# A minibinder against GTP cyclohydrolase 1

The target is GTP cyclohydrolase 1 from the Terrabacteria group.

Target sequence: MVDENQVQSAVRSLLDAIGDDPHREGLQNTPLRVARMYSEMFSGVGVDAASVIDAVFEEEDTHGGLVKLKDIPFHSICEHHLLPFYGRANIAYIPKGRIAGASKLARALDVIAKRPQLQERMTQQLADAICKALDPDGVAVMLEAEHLCMSMRGVRKAGSSISTSAVRGSFWSEDINRDMLLASLGLAAE

Starting binder: MDDDRAAFTFPFPTGDPSREAYRRAFDAFIELVAERRRRGERLSAEEKQRAFERLMEEFLAELQ

The predicted pose of the binder on its target:
């Protein structure tokens, strides 16, 4: 749980260190506003994302066994500089009798996103949370996101994004390794 | 501990058609694996690799 009193104190110190006056009218309430914002933005710290996925059994679902959720929005904070990144998630899994509602998978993503994060780690954590909660035959997750550290700290790269993916179970084979997949993409890019 | 072997991360440069081709190939690959599982079939590692490579080539050609 975020300690709002400690956040307020830290923000006051940060404003002073930047060389502004934490007591000027425009900044007077900024420590409190930031502390409240951080309580929301970091509410996933220490929370098990799998625990928010409540399974709903489907008695006789034979519709090919693929569940897909597309374009689930998210915002997170990059742990390197505490700057935001934001984008969309695409989730697919092949159930083995346990299916969760779409809102539960979105909630699990929110728990994971509400931490200091790296996009690659988020992608892995979401796939793992789904595996833990639903024990599916396979899971596939892709995140696509824009990172403000790229747009604010260098050459303008409007519209650029980073894609990350994770697969588990039937979508993965131990005989396929990252080097072979990367080589395939490199051959295509030539 | 060994979860790293089960995840792929591919940062793509801005404007590279490989990003959209990868996204489309990944989705089509998911559909292929799910369809084969529906029929009670499992793709071998070699079959998965060749299928993904063909999908990448197809979509990259379409985007160029």
């Amino acid at each position: 749980m975020v300690d709002e009193n400690q956040v307020q104190s830290a923000v006051r110190s940060l404003l002073d260190a930047i060389g502004d006056d934490p007591h000027r009218e425009g900044l007077q309430n900024t420590p409190l506003r930031v502390a409240r914002m951080y309580s929301e933005m970091f509410s996933g710290v220490g929370v098990d994302a799998a625990s928010v996925i409540d399974a709903v059994f489907e008695e006789e679902d034979t519709h090919g066994g693929l569940v897909k959720l597309k374009d689930i929005p998210f915002h997170s904070i990059c742990e390197h500089h505490l700057l935001p990144f934001y984008g969309r998630a695409n989730i697919a899994y092949i159930p083995k009798g346990r299916i969760a509602g779409a809102s539960k998978l979105a909630r699990a993503l929110d728990v994971i996103a509400k931490r200091p994060q790296l996009q690659e780690r988020m992608t892995q954590q979401l796939a793992d949370a789904i595996c833990k909660a639903l024990d599916p035959d396979g899971v596939a997750v892709m995140l696509e996101a824009e990172h403000l550290c790229m747009s604010m700290r260098g050459v303008r790269k409007a519209g650029s994004s980073i894609s990350t993916s994770a697969v588990r179970g039937s979508f993965w084979s131990e005989d396929i390794n990252r080097d072979m997949l990367l080589a395939s993409l490199g051959l295509a890019a030539e | 501990m060994d979860d790293d072997r089960a995840a792929f991360t591919f940062p793509f440069p801005t404007g590279d058609p490989s990003r959209e081709a990868y996204r489309r190939a990944f989705d089509a690959f998911i559909e292929l694996v799910a369809e084969r599982r529906r029929r009670g079939e499992r793709l071998s590692a070699e079959e998965k690799q060749r299928a993904f490579e063909r999908l990448m080539e197809e979509f990259l050609a379409e985007l160029q």

All structures and effects on binding described here are computed predictions, not measurements.

## The first helix and the strand

Candidate 1 puts tyrosine in place of Asp27 and methionine in place of Ile30, both in the binder's first helix. Asp27 forms a salt bridge with target Lys68, and Ile30 rests against target Leu66, Ala92, Ala140 and Phe171. The variant's predicted affinity decreases, so the starting design stays. No reliable bound structure emerges, but losing the charge pair or disturbing the hydrophobic fit could each be responsible.

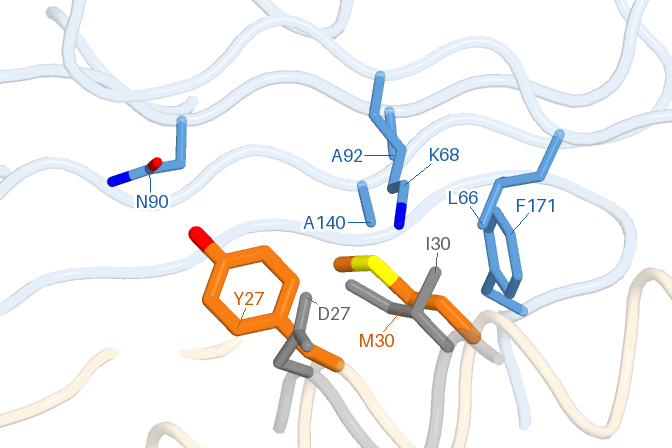
Methionine in place of Ile30 and tyrosine in place of Asp27 near target Leu66, Lys68 and Phe171, with old side chains gray, new ones orange and target residues blue. Throughout, dashed lines are the polar contacts of just the one model drawn; the text follows the consensus of the predictions, so the two can differ.

Candidate 2 has alanine in place of Phe10, a strand residue touching target Leu181, Leu182 and Leu185, and glycine in place of Arg38, which meets target Gly64. Per the model, binding moves neither clearly up nor down, and neither change is kept. Ala10 makes a backbone hydrogen bond with target Ser163, while Gly38 has no lasting contact. Backbone pairing may help offset the missing ring.

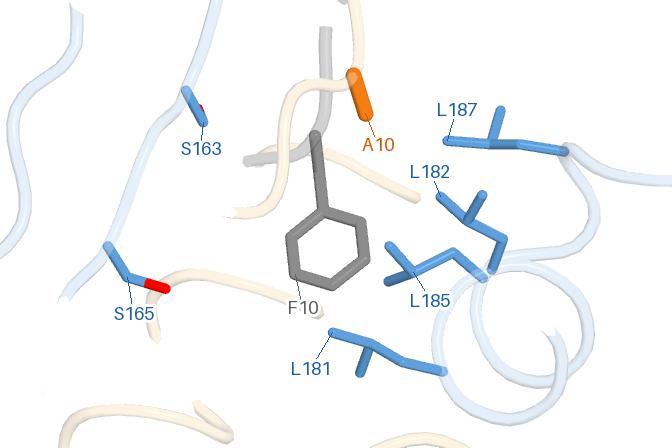
Alanine in place of Phe10, with target Ser163, Leu181, Leu182 and Leu185.

Candidate 3 has asparagine in place of Thr9, which touches target Glu120 and Thr164, and tryptophan in place of Phe52, which reaches target Leu181 from the second helix. The prediction suggests little effect on affinity, and the pair is left behind. Asn9 only grazes the target, and Trp52 finds no steady partner. The original contacts may contribute little, or the changes may cancel.

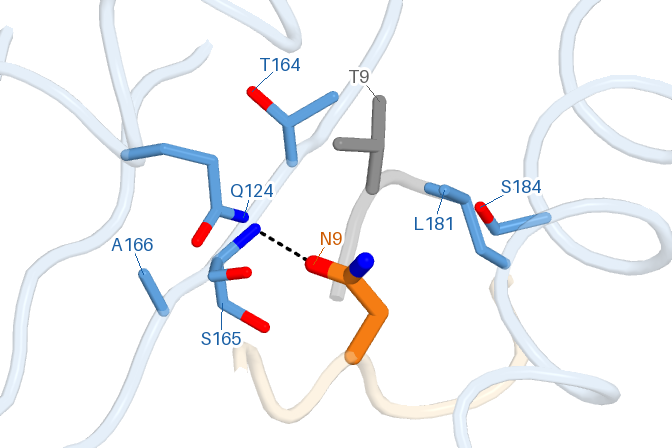
Asparagine in place of Thr9 near target Gln124, Thr164 and Ala166, with the old binder laid onto the new pose.

Candidate 4 has lysine in place of Thr14, a loop residue hydrogen-bonded to target Ser160, and threonine in place of Ile30, on the target's hydrophobic patch around Leu66. With these changes, the modelled binder appears to bind much less tightly, and both are dropped. Its position on the target is uncertain. Burying a hydroxyl among nonpolar side chains is a plausible cost, though the loop change may contribute.

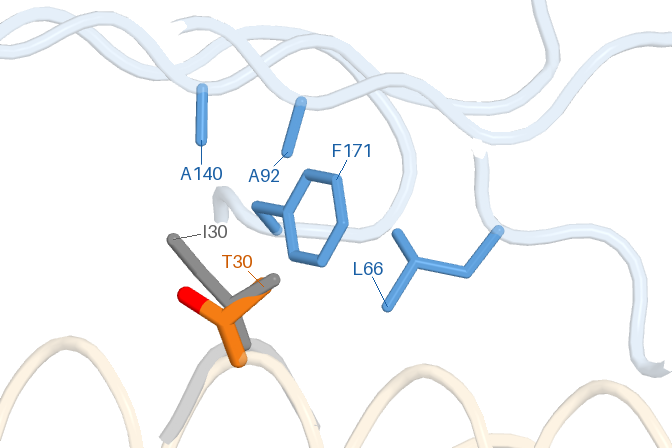
Threonine in place of Ile30 near target Leu66, Ala92, Ala140 and Phe171, with the variant laid onto the earlier design's pose.

## The start of the strand

Candidate 5 has leucine in place of Arg5, tryptophan in place of Ala6, tyrosine in place of Arg23 and leucine in place of Met56. Ala6 lies against target Trp172, which Arg5 just brushes; Arg23 touches target Met142, and Met56 target Leu185. The predicted interaction loses strength against the best design so far, and the set is discarded. The model cannot place this binder confidently. The new aromatic rings may crowd the interface, but no single change can be blamed.

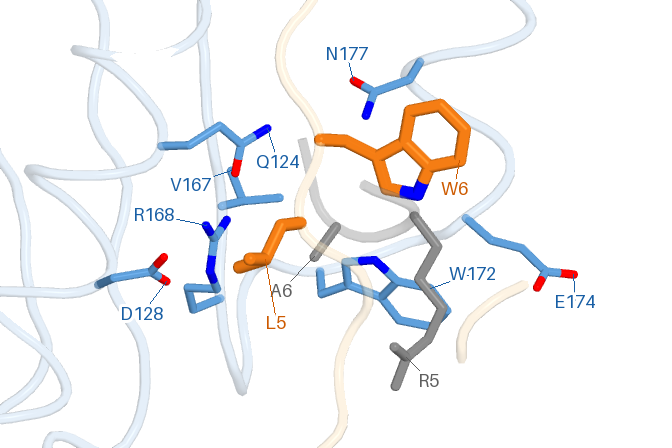
Tryptophan in place of Ala6 and leucine in place of Arg5, with target Gln124, Arg168 and Trp172.

Candidate 6 repeats leucine in place of Arg5, beside target Trp172, and adds proline in place of Leu60, which has no steady target contact. The pair is predicted to confer diminished binding and is not kept. There is no dependable pose to inspect. Proline may disrupt the second helix, and Leu5, shared with candidate 5, is also suspect.

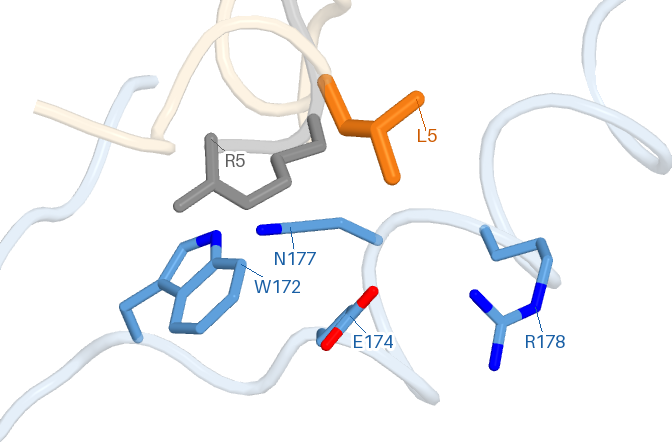
Leucine in place of Arg5, with target Trp172, Glu174 and Asn177.

## The helical face

Candidate 7 pairs leucine in place of Arg19 with methionine in place of Ile30 on the hydrophobic patch. Arg19 forms a salt bridge with target Glu144 and a hydrogen bond with target Ser161. Computed affinity decreases, and the starting design stands. The new contacts are unresolved, but leucine's side chain can make neither polar interaction, and flexible methionine may fit less snugly than isoleucine.

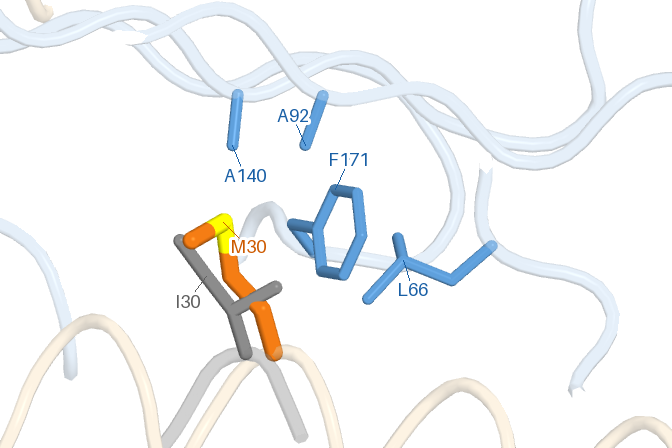
Methionine in place of Ile30, with target Leu66, Ala92, Ala140 and Phe171.

Candidate 8 has lysine in place of Arg23, next to target Met142, and valine in place of Ile30, on the patch around target Leu66. Per the model, binding moves downward, so neither change stays. Again no trustworthy pose results, though valine may underfill the patch. Methionine, threonine and valine all accompany predicted losses, suggesting that isoleucine's shape matters, although none is tested alone.

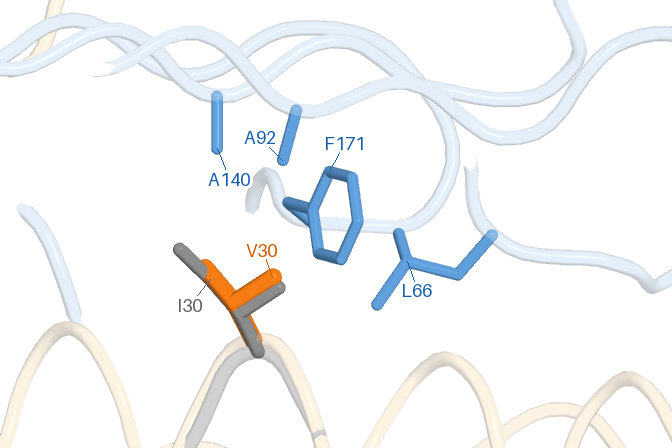
Valine in place of Ile30, with target Leu66, Ala92, Ala140 and Phe171.

Candidate 9 has lysine in place of Glu31, which pairs with target Lys68, and arginine in place of Phe52, which touches target Leu181. The prediction flags a possible large affinity loss, and both are rejected. The bound arrangement is unclear. Lys31 probably repels target Lys68, while Arg52 would bring charge to a hydrophobic contact.

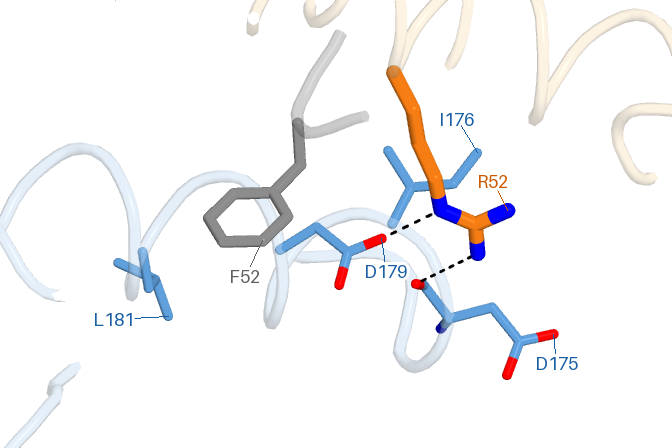
Arginine in place of Phe52, with target Asp175, Ile176 and Leu181.

Candidate 10 has alanine in place of Ser18, which has no steady target partner, and arginine in place of Gln49, which leans on target Met180. With these changes, the modelled binder appears to bind more tightly, and it becomes the best design so far. Arg49 lies against target Asp175, where opposite charges may help. Ala18 still lacks a partner but may stabilize its helix. Binder Phe29 also gains contact with target Ile176.

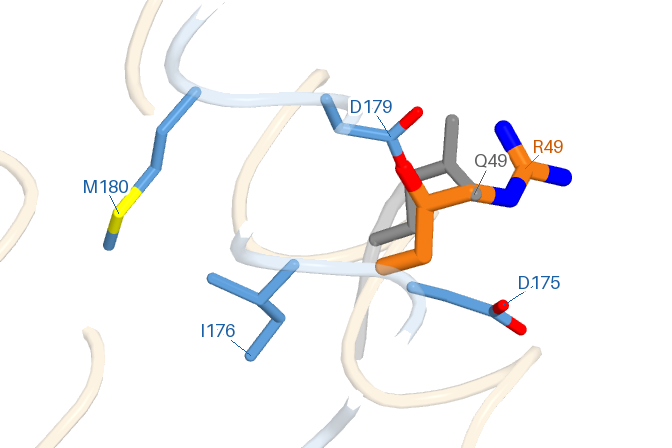
Arginine in place of Gln49, with target Asp175, Asp179 and Met180.

## The strand and the second helix

Candidate 11 has glycine in place of Ala6, proline in place of Arg19, phenylalanine in place of Arg37 and glutamine in place of Arg49. Ala6 now only skims the target around Val167 and Trp172. Arg19 and Arg37 form salt bridges with target Glu144 and Asp137 respectively, and Arg49 touches target Asp175. The predicted interaction loses much of its strength, and the set is dropped. No pose is convincing, but removing arginines that face acidic residues, and putting proline in a helix, are likely costs.

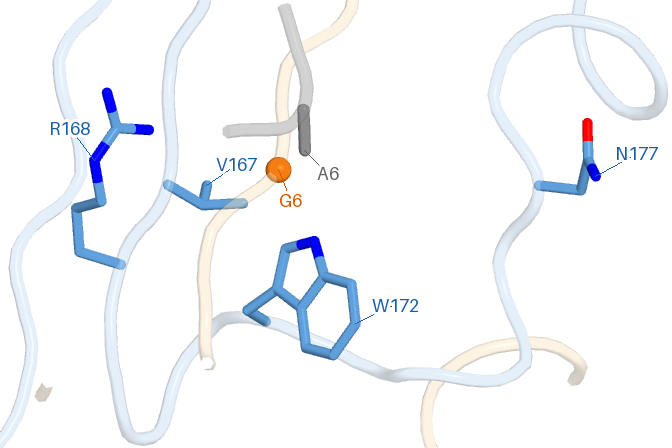
Glycine in place of Ala6, with target Val167, Arg168, Trp172 and Asn177.

Candidate 12 again puts glycine in place of the lightly engaged Ala6, now with arginine in place of Glu57, which has no lasting target contact. Judged against the best design so far, the pair confers greatly improved predicted binding, and both are carried forward. The backbone of Gly6 hydrogen-bonds to target Asn177, while Arg57 has no steady partner. Glycine may let the strand settle better, though the charge reversal could also help. Candidate 11's loss therefore probably comes from its other changes.

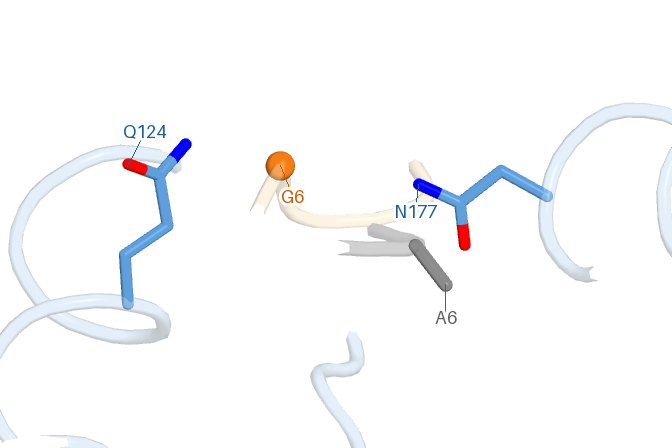
Glycine in place of Ala6 near target Gln124 and Asn177, with the old binder laid onto the new pose.

Candidate 13 has serine in place of Ala7, which sits against target Glu120, Thr123 and Gln124, and leucine in place of Met56, now touching target Ser184. Predicted affinity decreases sharply, and the pair is not kept. Ser7 hydrogen-bonds to target Gln124 and, through the backbone, target Asp175; Leu56 meets target Leu181 and Leu185. These added contacts do not explain the loss, though shifted contacts at the binder's N-terminus hint that serine displaces the strand.

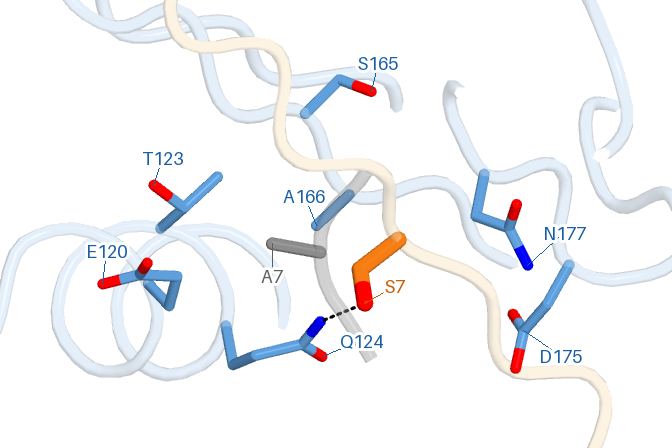
Serine in place of Ala7, with target Glu120, Thr123, Gln124 and Asp175.

Candidate 14 revisits those sites with glycine in place of Ala7 and leucine in place of Met56. It adds glutamate in place of Thr14, now hydrogen-bonded to target Ser161, and glutamine in place of Arg24, which lacks steady target contact. Per the model, binding moves upward, and all four are kept. Gly7 lightly brushes the target, Glu14 touches target Gly159, Leu56 meets target Ser184 and Leu185, and Gln24 stays free. Binder Phe8 gains a backbone hydrogen bond to target Ser165, so the strand may sit better, although no change is isolated. Since Leu56 is tolerated here, Ser7 is the likelier cause of candidate 13's loss.

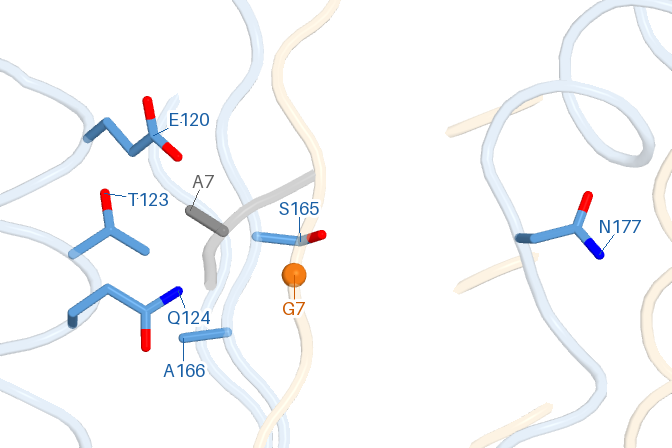
Glycine in place of Ala7, with target Gln124, Ser165 and Ala166.

Candidate 15 has aspartate in place of Glu46, which makes a backbone hydrogen bond to target Asp175, and glutamine in place of Arg49, which touches target Asp175 and Met180. The prediction flags a possible large drop in affinity, and neither change is adopted. Asp46 has no steady contact, and Gln49 only grazes target Ser173. The second helix probably loses its hold around target Asp175.

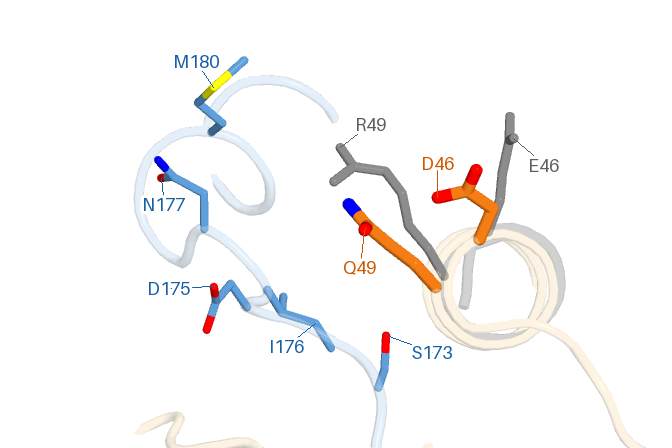
Glutamine in place of Arg49 and aspartate in place of Glu46, with target Ser173, Asp175 and Met180.

## The whole interface

Candidate 14 is the best overall, with a confidently modelled interface and far better predicted binding than the start. It carries Gly6, Gly7, Glu14, Ala18, Gln24, Arg49, Leu56 and Arg57.

Final binder: MDDDRGGFTFPFPEGDPAREAYRQAFDAFIELVAERRRRGERLSAEEKRRAFERLLREFLAELQ

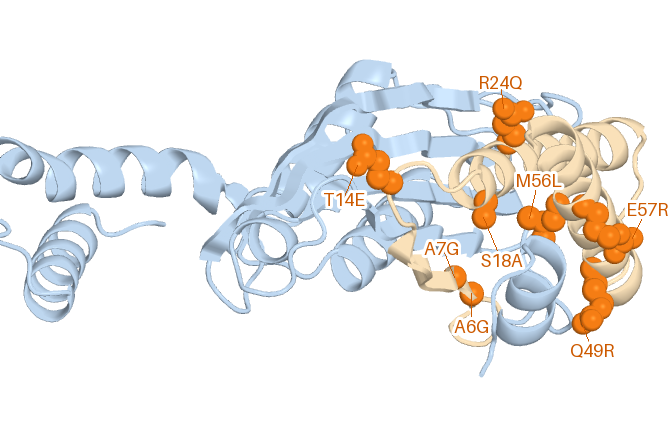
The final complex, with the target pale blue, the binder pale orange and side chains that differ from the start as orange spheres.

The predictions favor a binder strand whose backbone pairs with target Ser161, Ser163, Ser165 and Val167, with glycine at binder positions 6 and 7. On the first helix, they favor hydrophobic Phe26 and Ile30 over the target surface around Ala140, flanked by complementary charges: Asp27 and Glu31 for target Lys68, Arg19 for target Glu144, and Arg37 for target Asp137. On the second helix, they favor Glu46 and Arg49 beside target Asp175, and nonpolar side chains facing target Leu181 and Leu185.

They disfavor designs that replace Ile30, break those charge pairs, put proline in a helix, or carry tryptophan at binder position 6 or serine at 7. Because every candidate combines changes, each preference remains an inference.